The starting design was a nanobody (VHH) of 126 residues, modelled against a cold-shock protein from an unclassified Streptomyces. Residues are numbered sequentially along each chain, without an antibody numbering scheme.

Target sequence, possibly one domain of the protein: MAKQTGTVTSFDDKGSGYITPDDGGAQVFVHFSAVTATGFKTLEAGDRVSYDLHTGSKGPSAANVVKI

Starting nanobody: DVQLVESGGGLVQAGGSLRVSCAASGRTSSLKAMGWFRQAPGKEREFVAAIHLSIEDTYYADSVKGRFTISRDSAKNTVYLQMNSLKPEDTAVYYCAAALRVRYGGGDYESDWDYWGQGTQVTVSS

Co-folded model of the target and the binder:
């Protein structure tokens, strides 16, 4: 589990999307429930984020996602 | 265009409960969020609660967290604010708001909201 940065490449209106890591790794899944915000936990394509990388049975996912 | 009509306000004793409603009409399919603000006499209008209409994520002001619940009726274009454990400090005009867009961290400023209702008075007596 490592702190990383990346760019949101998609985020749909069901609250799911993907992050492209800055280090060139595989896309990382993000669900709105993993987003930290003082208001709505939604993201947009192009948003810059920091996150903790988790690797599970369905591949890499993000936790503690914050827009930077 | 969108019209918002609040209802359900009234007088209630401290410790009591009240449910206010907001009915949306017009071009409601473009709405992404609805929420509640309130304005006490002599104070600025302040955020209370909001709900994302698609994913139903909810967000509350710290002053009402644990006492108020925002919800929606998916069969109607209506959102509700259930207010429990009411305090005299909750006395205010409660305004419904609706938004065409939802952004990261948004929702707690008036500028985040595109449509506003006329308000419903809630009075909490001690």
């Amino acid at each position: 589990m490592a702190k990383q940065t990346g760019t949101v490449t998609s985020f749909d209106d069901k609250g799911s999307g993907y992050i492209t890591p800055d280090d060139g790794g595989a896309q990382v899944f993000v669900h709105f429930s993993a987003v930290t915000a003082t208001g709505f936990k939604t993201l947009e394509a192009g948003d810059r984020v920091s996150y903790d990388l988790h690797t599970g049975s369905k591949g890499p996912s993000a936790a503690n996602v914050v827009k930077i | 265009d969108v019209q918002l009509v609040e209802s359900g306000g009234g007088l209630v004793q401290a410790g009591g409960s009240l449910r206010v409603s907001c009915a949306a009409s017009g071009r409601t399919s473009s709405l992404k969020a609805m929420g509640w603000f309130r304005q006490a006499p002599g104070k600025e209008r302040e955020f209370v609660a909001a709900i994302h209409l698609s994913i139903e994520d909810t967000y509350y002001a710290d002053s009402v967290k644990g006492r108020f619940t925002i919800s929606r009726d998916s069969a109607k274009n209506t959102v509700y604010l259930q207010m429990n454990s009411l305090k005299p400090e909750d006395t205010a005009v409660y305004y419904c708001a609706a938004a065409l867009r939802v952004r990261y961290g948004g929702g707690d400023y008036e500028s985040d909201w595109d449509y506003w209702g006329q308000g419903t008075q809630v009075t909490v007596s001690s």

The nanobody sat mainly on target loops. Its Ala33 in CDR1, Ala50 and His52 in CDR2, and Val102 and Trp113 in CDR3 surrounded target Phe40, whose backbone formed hydrogen bonds with binder Gly105 and Gly106. Binder Tyr104 lay against target Val35 to Ala37 and Lys67. In CDR2, Ser54, Ile55 and Asp57 covered target Asp13 to Gly15 and Phe32, while Tyr59 met target Thr38 and Gly39.

All structures and binding effects here came from model predictions, and experiments might tell a different story. Each mutant was built on the current lead, initially the starting design, and compared with it.

The first mutant combined p.Arg103Glu, p.Gly106Phe and p.Gly107Arg in CDR3, and it underperformed in silico by a wide margin. Binder Arg103 had grazed target Phe40 and Thr42, Gly106 had bonded to the Phe40 backbone, and Gly107 had lain at that residue's edge. The mutant could not be placed on the target with confidence. Glycine permits tight turns and close approaches, so large side chains may have distorted the loop, but the charge reversal could also have contributed.

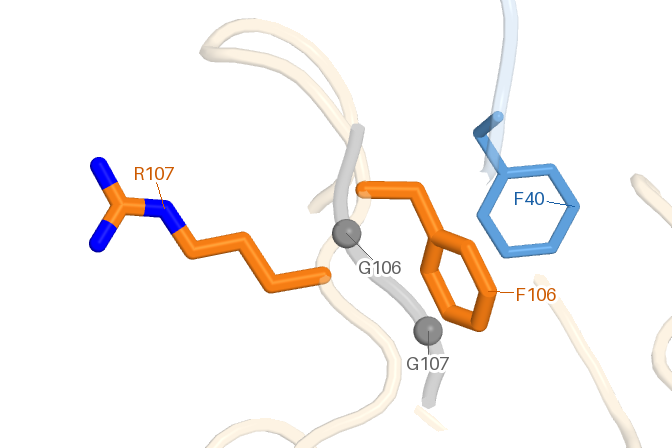
Mutations p.Gly106Phe and p.Gly107Arg overlaid on the earlier pose near target Phe40, with old side chains in gray, new ones in orange and target residues in blue. Each close-up shows one of several predicted models, with close polar atoms joined by dashes; some don't hold up in repeat predictions, and the text doesn't count them.

On its own, p.Gly106Gln was computed to be about neutral. The new glutamine kept the hydrogen bond to target Phe40, and binder Asp57 picked up a contact with target Lys41. A bond between backbones can survive a change of side chain if there is room for the new one, as there apparently was here. The lead stayed as it was.

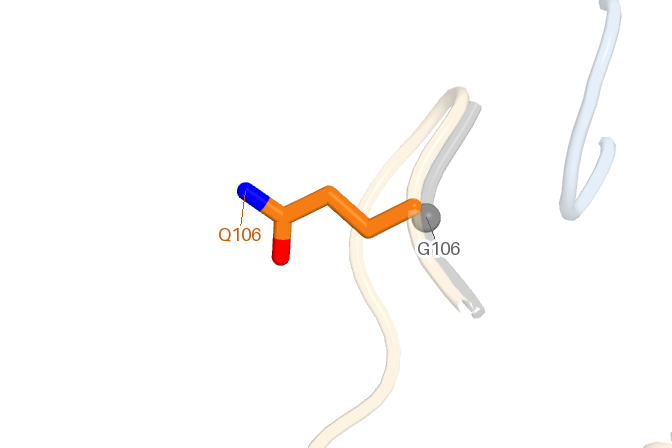
Mutation p.Gly106Gln, with no target residue near enough to be drawn.

In CDR2, p.Ile51Val made no appreciable predicted difference and was not kept. Both hydrophobic side chains only brushed target Phe40, so removing one carbon probably cost little. Binder Asp57 gained packing and a hydrogen bond to the backbone of target Lys41, yet these new contacts brought no overall advantage.

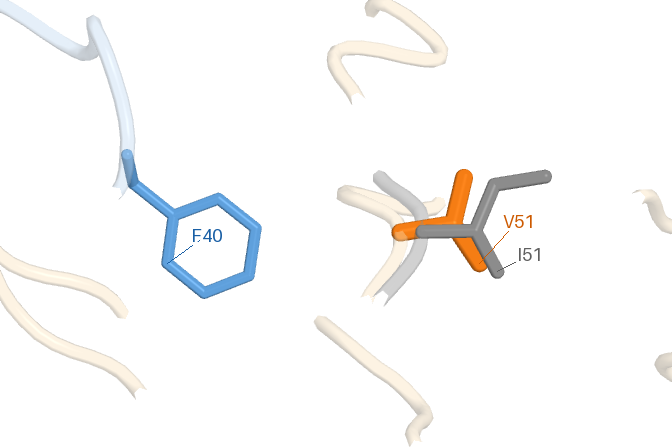
Mutation p.Ile51Val beside target Phe40.

The calculation strongly disfavored p.Tyr104Asp. This CDR3 tyrosine had packed against target Val35, Thr36, Ala37 and Lys67 and hydrogen-bonded to the backbones of Thr36 and Thr42. With aspartate, no reliable binding arrangement emerged. A short, charged side chain probably could neither cover the same surface nor compensate for the water it would have to shed there.

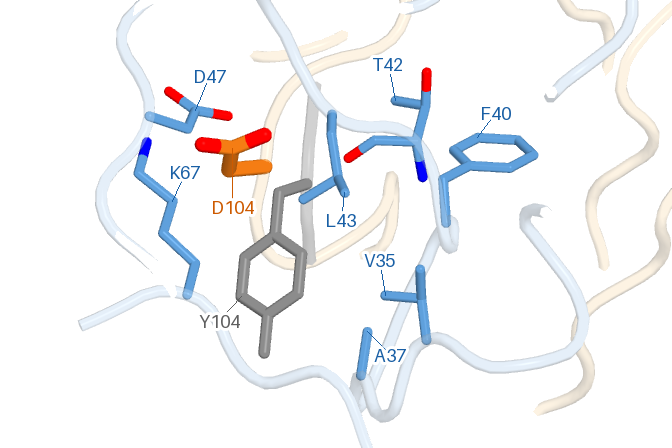
Mutation p.Tyr104Asp overlaid on the earlier pose, with target Val35, Ala37, Phe40, Thr42 and Lys67 among the residues shown.

For p.Val102Ala, p.Gly105Lys and p.Gly106Leu together, the predicted effect was strongly negative. Binder Val102 had rested on target Phe40 and Thr42, and both glycines had bonded to the Phe40 backbone. The mutant's position on the target was uncertain. It plausibly lost hydrophobic packing at one site while crowding the turn at another, although the shares could not be separated.

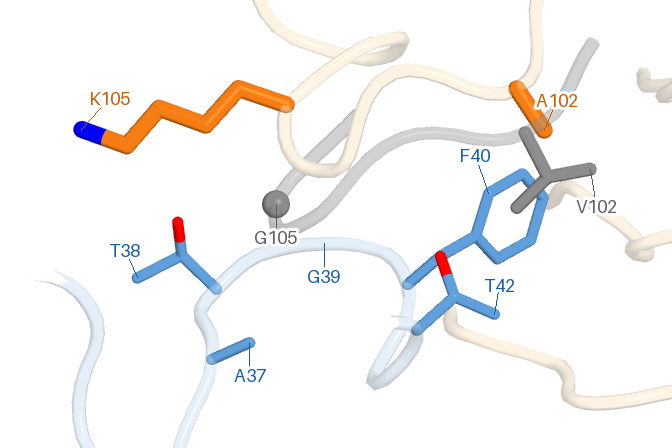
Mutations p.Val102Ala and p.Gly105Lys with target Ala37 to Phe40 and Thr42.

A mutant carrying p.Asp57Asn, p.Tyr104Lys and p.Gly106Ser was computed to be highly unfavorable. The original residues had packed on target Phe32, covered the Val35 to Ala37 stretch and bonded to Phe40, respectively, and the new combination yielded no trustworthy complex. Losing the tyrosine was a reasonable suspect, given the aspartate result: lysine lacks a ring and would bring a positive charge near target Lys67. The other mutations could not be cleared, however.

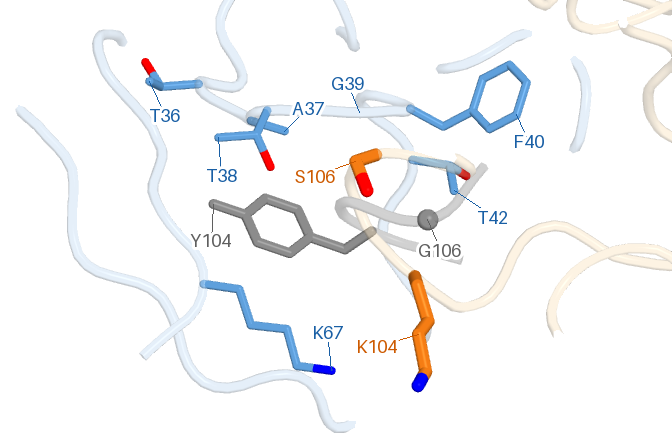
Mutations p.Tyr104Lys and p.Gly106Ser overlaid on the earlier pose, with target Thr36 to Phe40, Thr42 and Lys67.

The CDR3 mutant p.Asp108Arg outperformed the lead in silico. Aspartate had made no lasting contact with the target, whereas the longer arginine just reached target Thr38. Such a light touch did not fully explain the gain, and removing the negative charge may also have affected the loop itself. This mutant became the current lead.

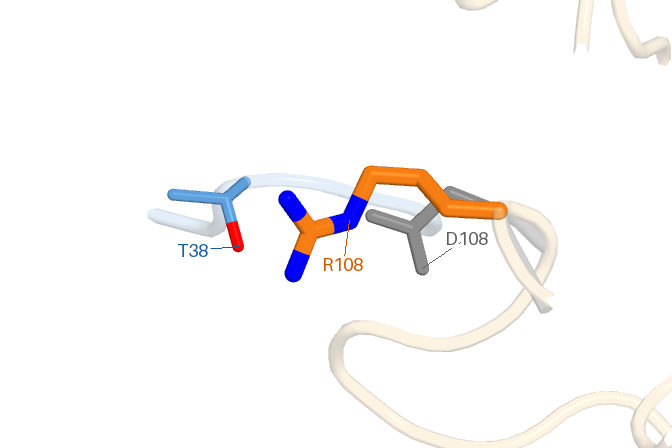
Mutation p.Asp108Arg near target Thr38.

Combining p.Thr58Ala, p.Val102Ile and p.Trp113Tyr had a large negative predicted effect. Binder Thr58 in CDR2 had no regular contact with the target, but Val102 and Trp113 both pressed against target Phe40. No dependable pose was found for the mutant. Changing two walls of that pocket at once, one to a smaller and more polar ring, may have spoiled the fit.

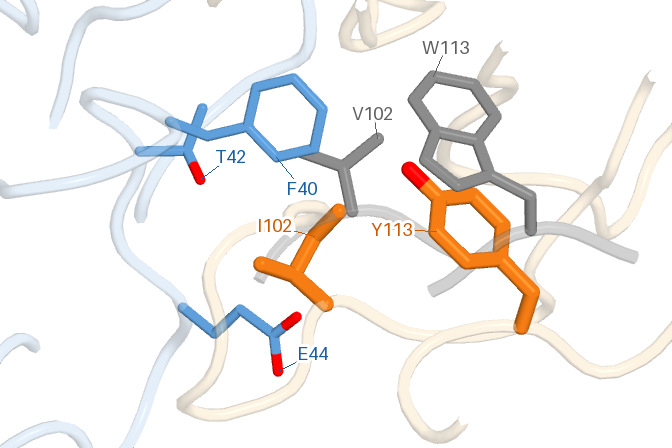
Mutations p.Val102Ile and p.Trp113Tyr with target Phe40, Thr42 and Glu44.

The set p.Val102Ile, p.Tyr109Ser and p.Glu110Pro was favored by the calculation. In the lead, binder Val102 had packed only on target Phe40, while the larger isoleucine reached Thr42 as well. Positions 109 and 110 stayed clear of the target, though proline may have restrained CDR3. Binder Tyr59 gave up its packing and hydrogen bond with target Thr38 and gained contact with Phe40, and Ile55 lost touch with target Gly15.

All three mutations entered the current lead, with none individually shown to be responsible. Isoleucine was evidently acceptable in this setting, which shifted suspicion for the previous result toward p.Trp113Tyr, p.Thr58Ala or the combination.

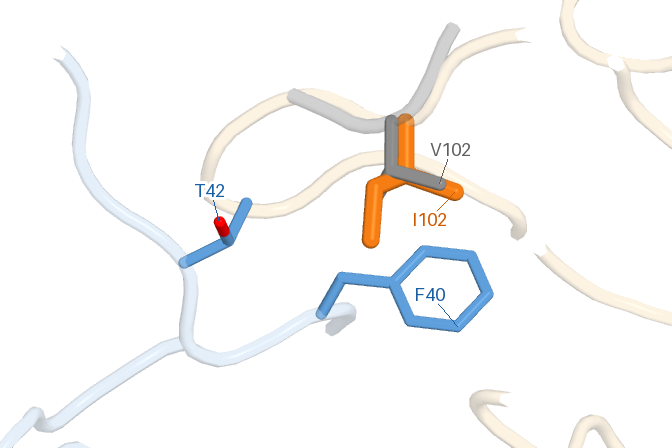
Mutation p.Val102Ile with target Phe40 and Thr42.

With p.Met34Ala in CDR1, the prediction was essentially unchanged. Neither residue made steady contact with the target, although neighbouring Ala33 lined the pocket for target Phe40. This position usually faces the nanobody's core, so a neutral binding prediction said little about folding stability. Methionine was retained.

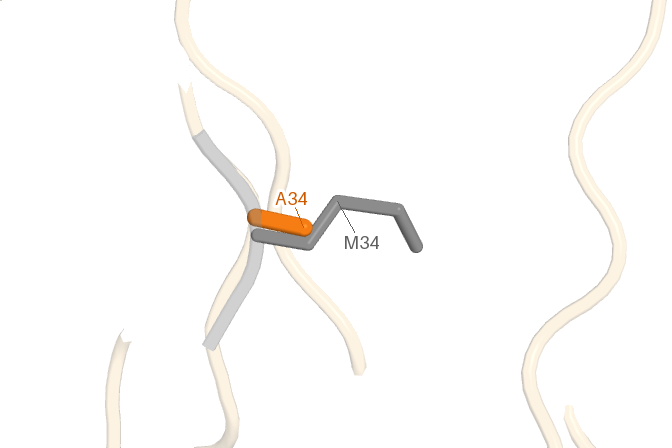
Mutation p.Met34Ala, with no target residue close enough to appear.

Mutant p.Tyr104Trp underperformed markedly in silico. In the current lead, the tyrosine packed on target Val35, Thr36, Ala37 and Lys67 and hydrogen-bonded to the backbones of Thr36 and Lys67. Tryptophan kept much of this but lost the Val35 contact and the bond to Lys67, and binder Ser54 lost its bond to target Asp13. Aromatic character alone was therefore insufficient. Taken with the aspartate and lysine mutants, this suggested a site suited to tyrosine's particular size and hydroxyl group.

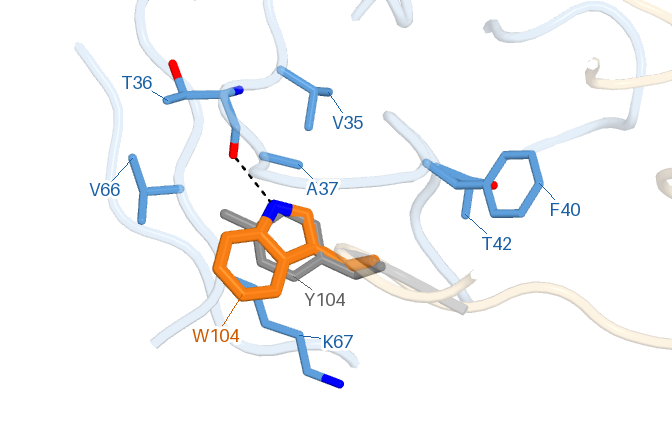
Mutation p.Tyr104Trp among target Val35 to Ala37, Phe40, Thr42, Val66 and Lys67.

The predicted effect of p.Arg103Lys was negligible, and it was not adopted. Like arginine, lysine only skimmed target Phe40 and Thr42. The exchange preserved a long, positively charged side chain, suggesting that arginine's guanidinium group was not specifically needed.

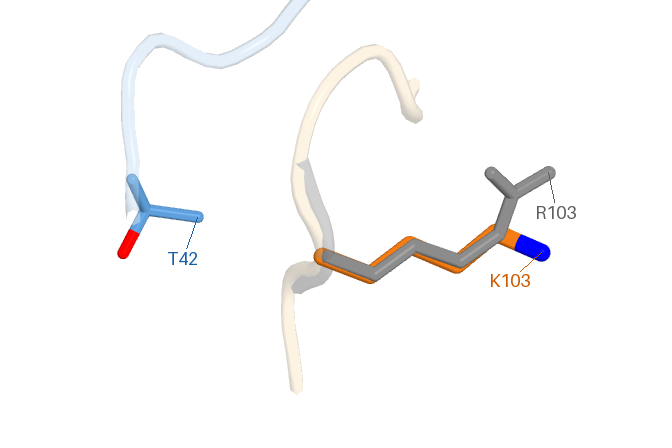
Mutation p.Arg103Lys near target Thr42.

At the same position, p.Arg103Ser was computed to be unfavorable. Serine kept the faint contacts with target Phe40 and Thr42 and added one with Glu44, while binder Arg101 formed a salt bridge to Glu44. The contacts thus did not account for the decline, and arginine stayed. A preference for length and positive charge near this acidic target residue would fit the lysine, serine and earlier glutamate mutants, but remained an inference.

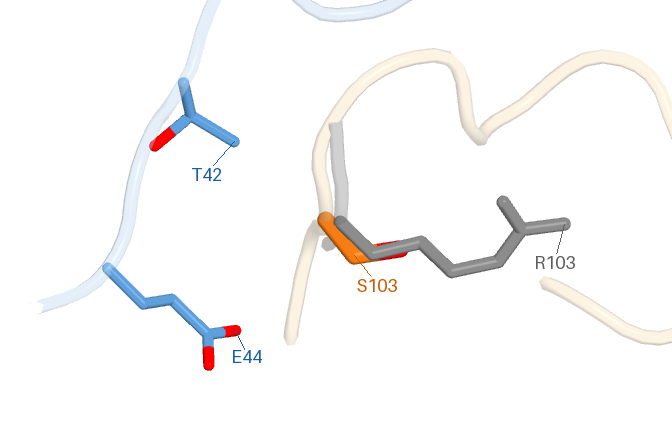
Mutation p.Arg103Ser with target Thr42 and Glu44.

Together, p.Gly105Asp, p.Gly107Glu and p.Arg108His were heavily disfavored by the calculation. In the lead, binder Gly105 bonded to the backbone of target Phe40 and Gly107 grazed that residue. Arg108 by now packed on target Thr38 and hydrogen-bonded to its backbone. The mutant had no convincing placement. Acidic side chains in the glycine turn and the loss of arginine's reach were both plausible causes.

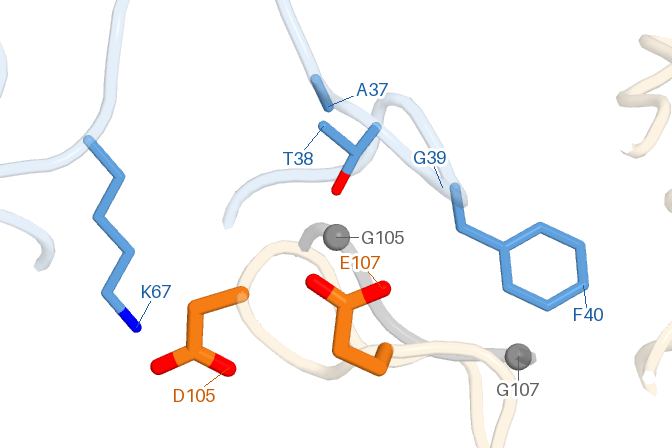
Mutations p.Gly105Asp and p.Gly107Glu overlaid on the earlier pose, with target Ala37 to Phe40 and Lys67.

For p.Gly107Met alone, the predicted effect was sharply negative. Glycine had made only marginal contact with target Phe40, yet methionine left the complex without a well-defined pose. Every mutant that placed a side chain here, whether basic, acidic or hydrophobic, had fared badly. The loop probably needed glycine's small size or its unusual backbone angles at this position.

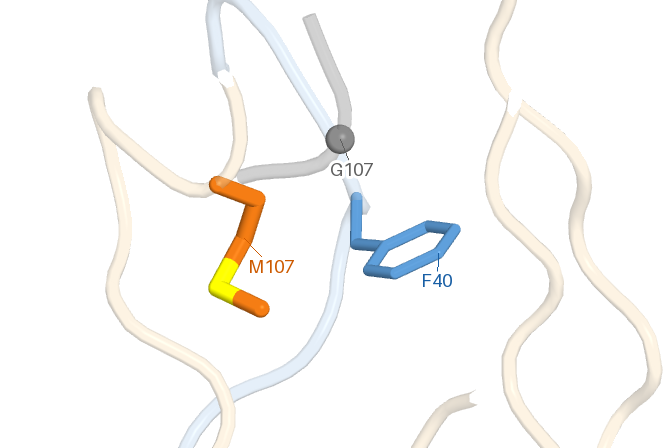
Mutation p.Gly107Met beside target Phe40.

In CDR2, p.His52Asn was computed to be favorable and was carried forward. Asparagine packed on target Phe40 just as histidine had, so the contacts offered no clear explanation. The smaller amide may have sat more comfortably against the ring.

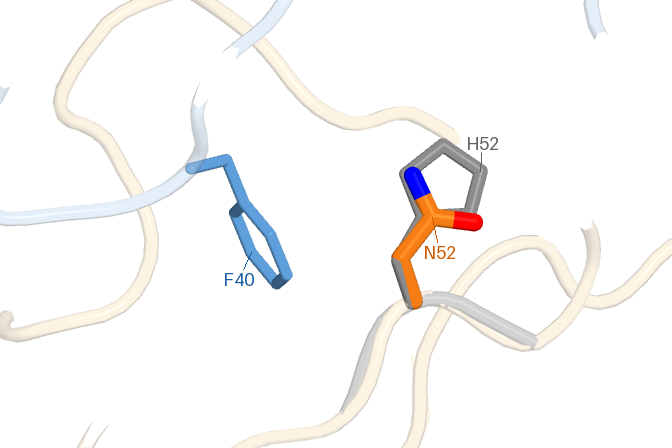
Mutation p.His52Asn beside target Phe40.

That mutant was the best design overall, carrying p.His52Asn, p.Val102Ile, p.Asp108Arg, p.Tyr109Ser and p.Glu110Pro. It far outperformed the starting design in silico, although its predicted interface was only moderately confident.

Final nanobody: DVQLVESGGGLVQAGGSLRVSCAASGRTSSLKAMGWFRQAPGKEREFVAAINLSIEDTYYADSVKGRFTISRDSAKNTVYLQMNSLKPEDTAVYYCAAALRIRYGGGRSPSDWDYWGQGTQVTVSS

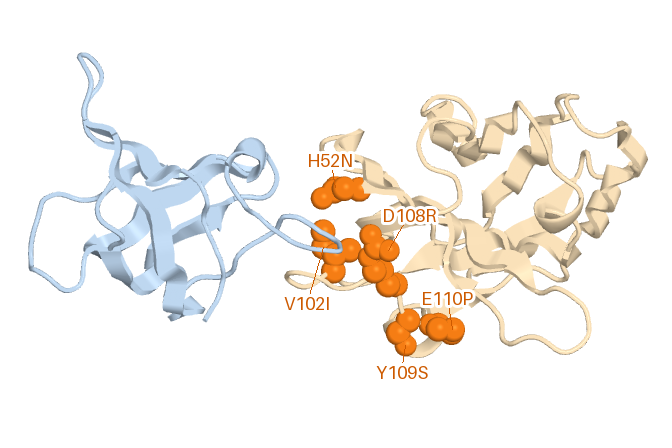
The whole final complex, with the target in pale blue, the binder in pale orange and side chains that differ from the start as orange spheres.

For this target, the predictions favored a binder that enclosed Phe40 and bonded to its backbone. The pocket combined small Ala33 and Ala50, compact Asn52, branched hydrophobic Ile102, and aromatic Tyr59 and Trp113, although only position 52 among these was varied alone. Binder Tyr104 anchored a second patch, target Val35 to Ala37 and Lys67, while Ser54, Ile55 and Asp57 covered target Asp13, Lys14 and Phe32. A long, positive side chain was preferred at binder position 103, and arginine at 108 beside target Thr38.

The calculations argued against replacing Tyr104, even with tryptophan, shortening Arg103 to serine, or adding a side chain at Gly107. Glycine also looked safest at 105, though it was changed only in combinations, whereas 106 tolerated glutamine. Above all, the predictions favored preserving the tyrosine and the shape of the glycine-rich turn that followed it.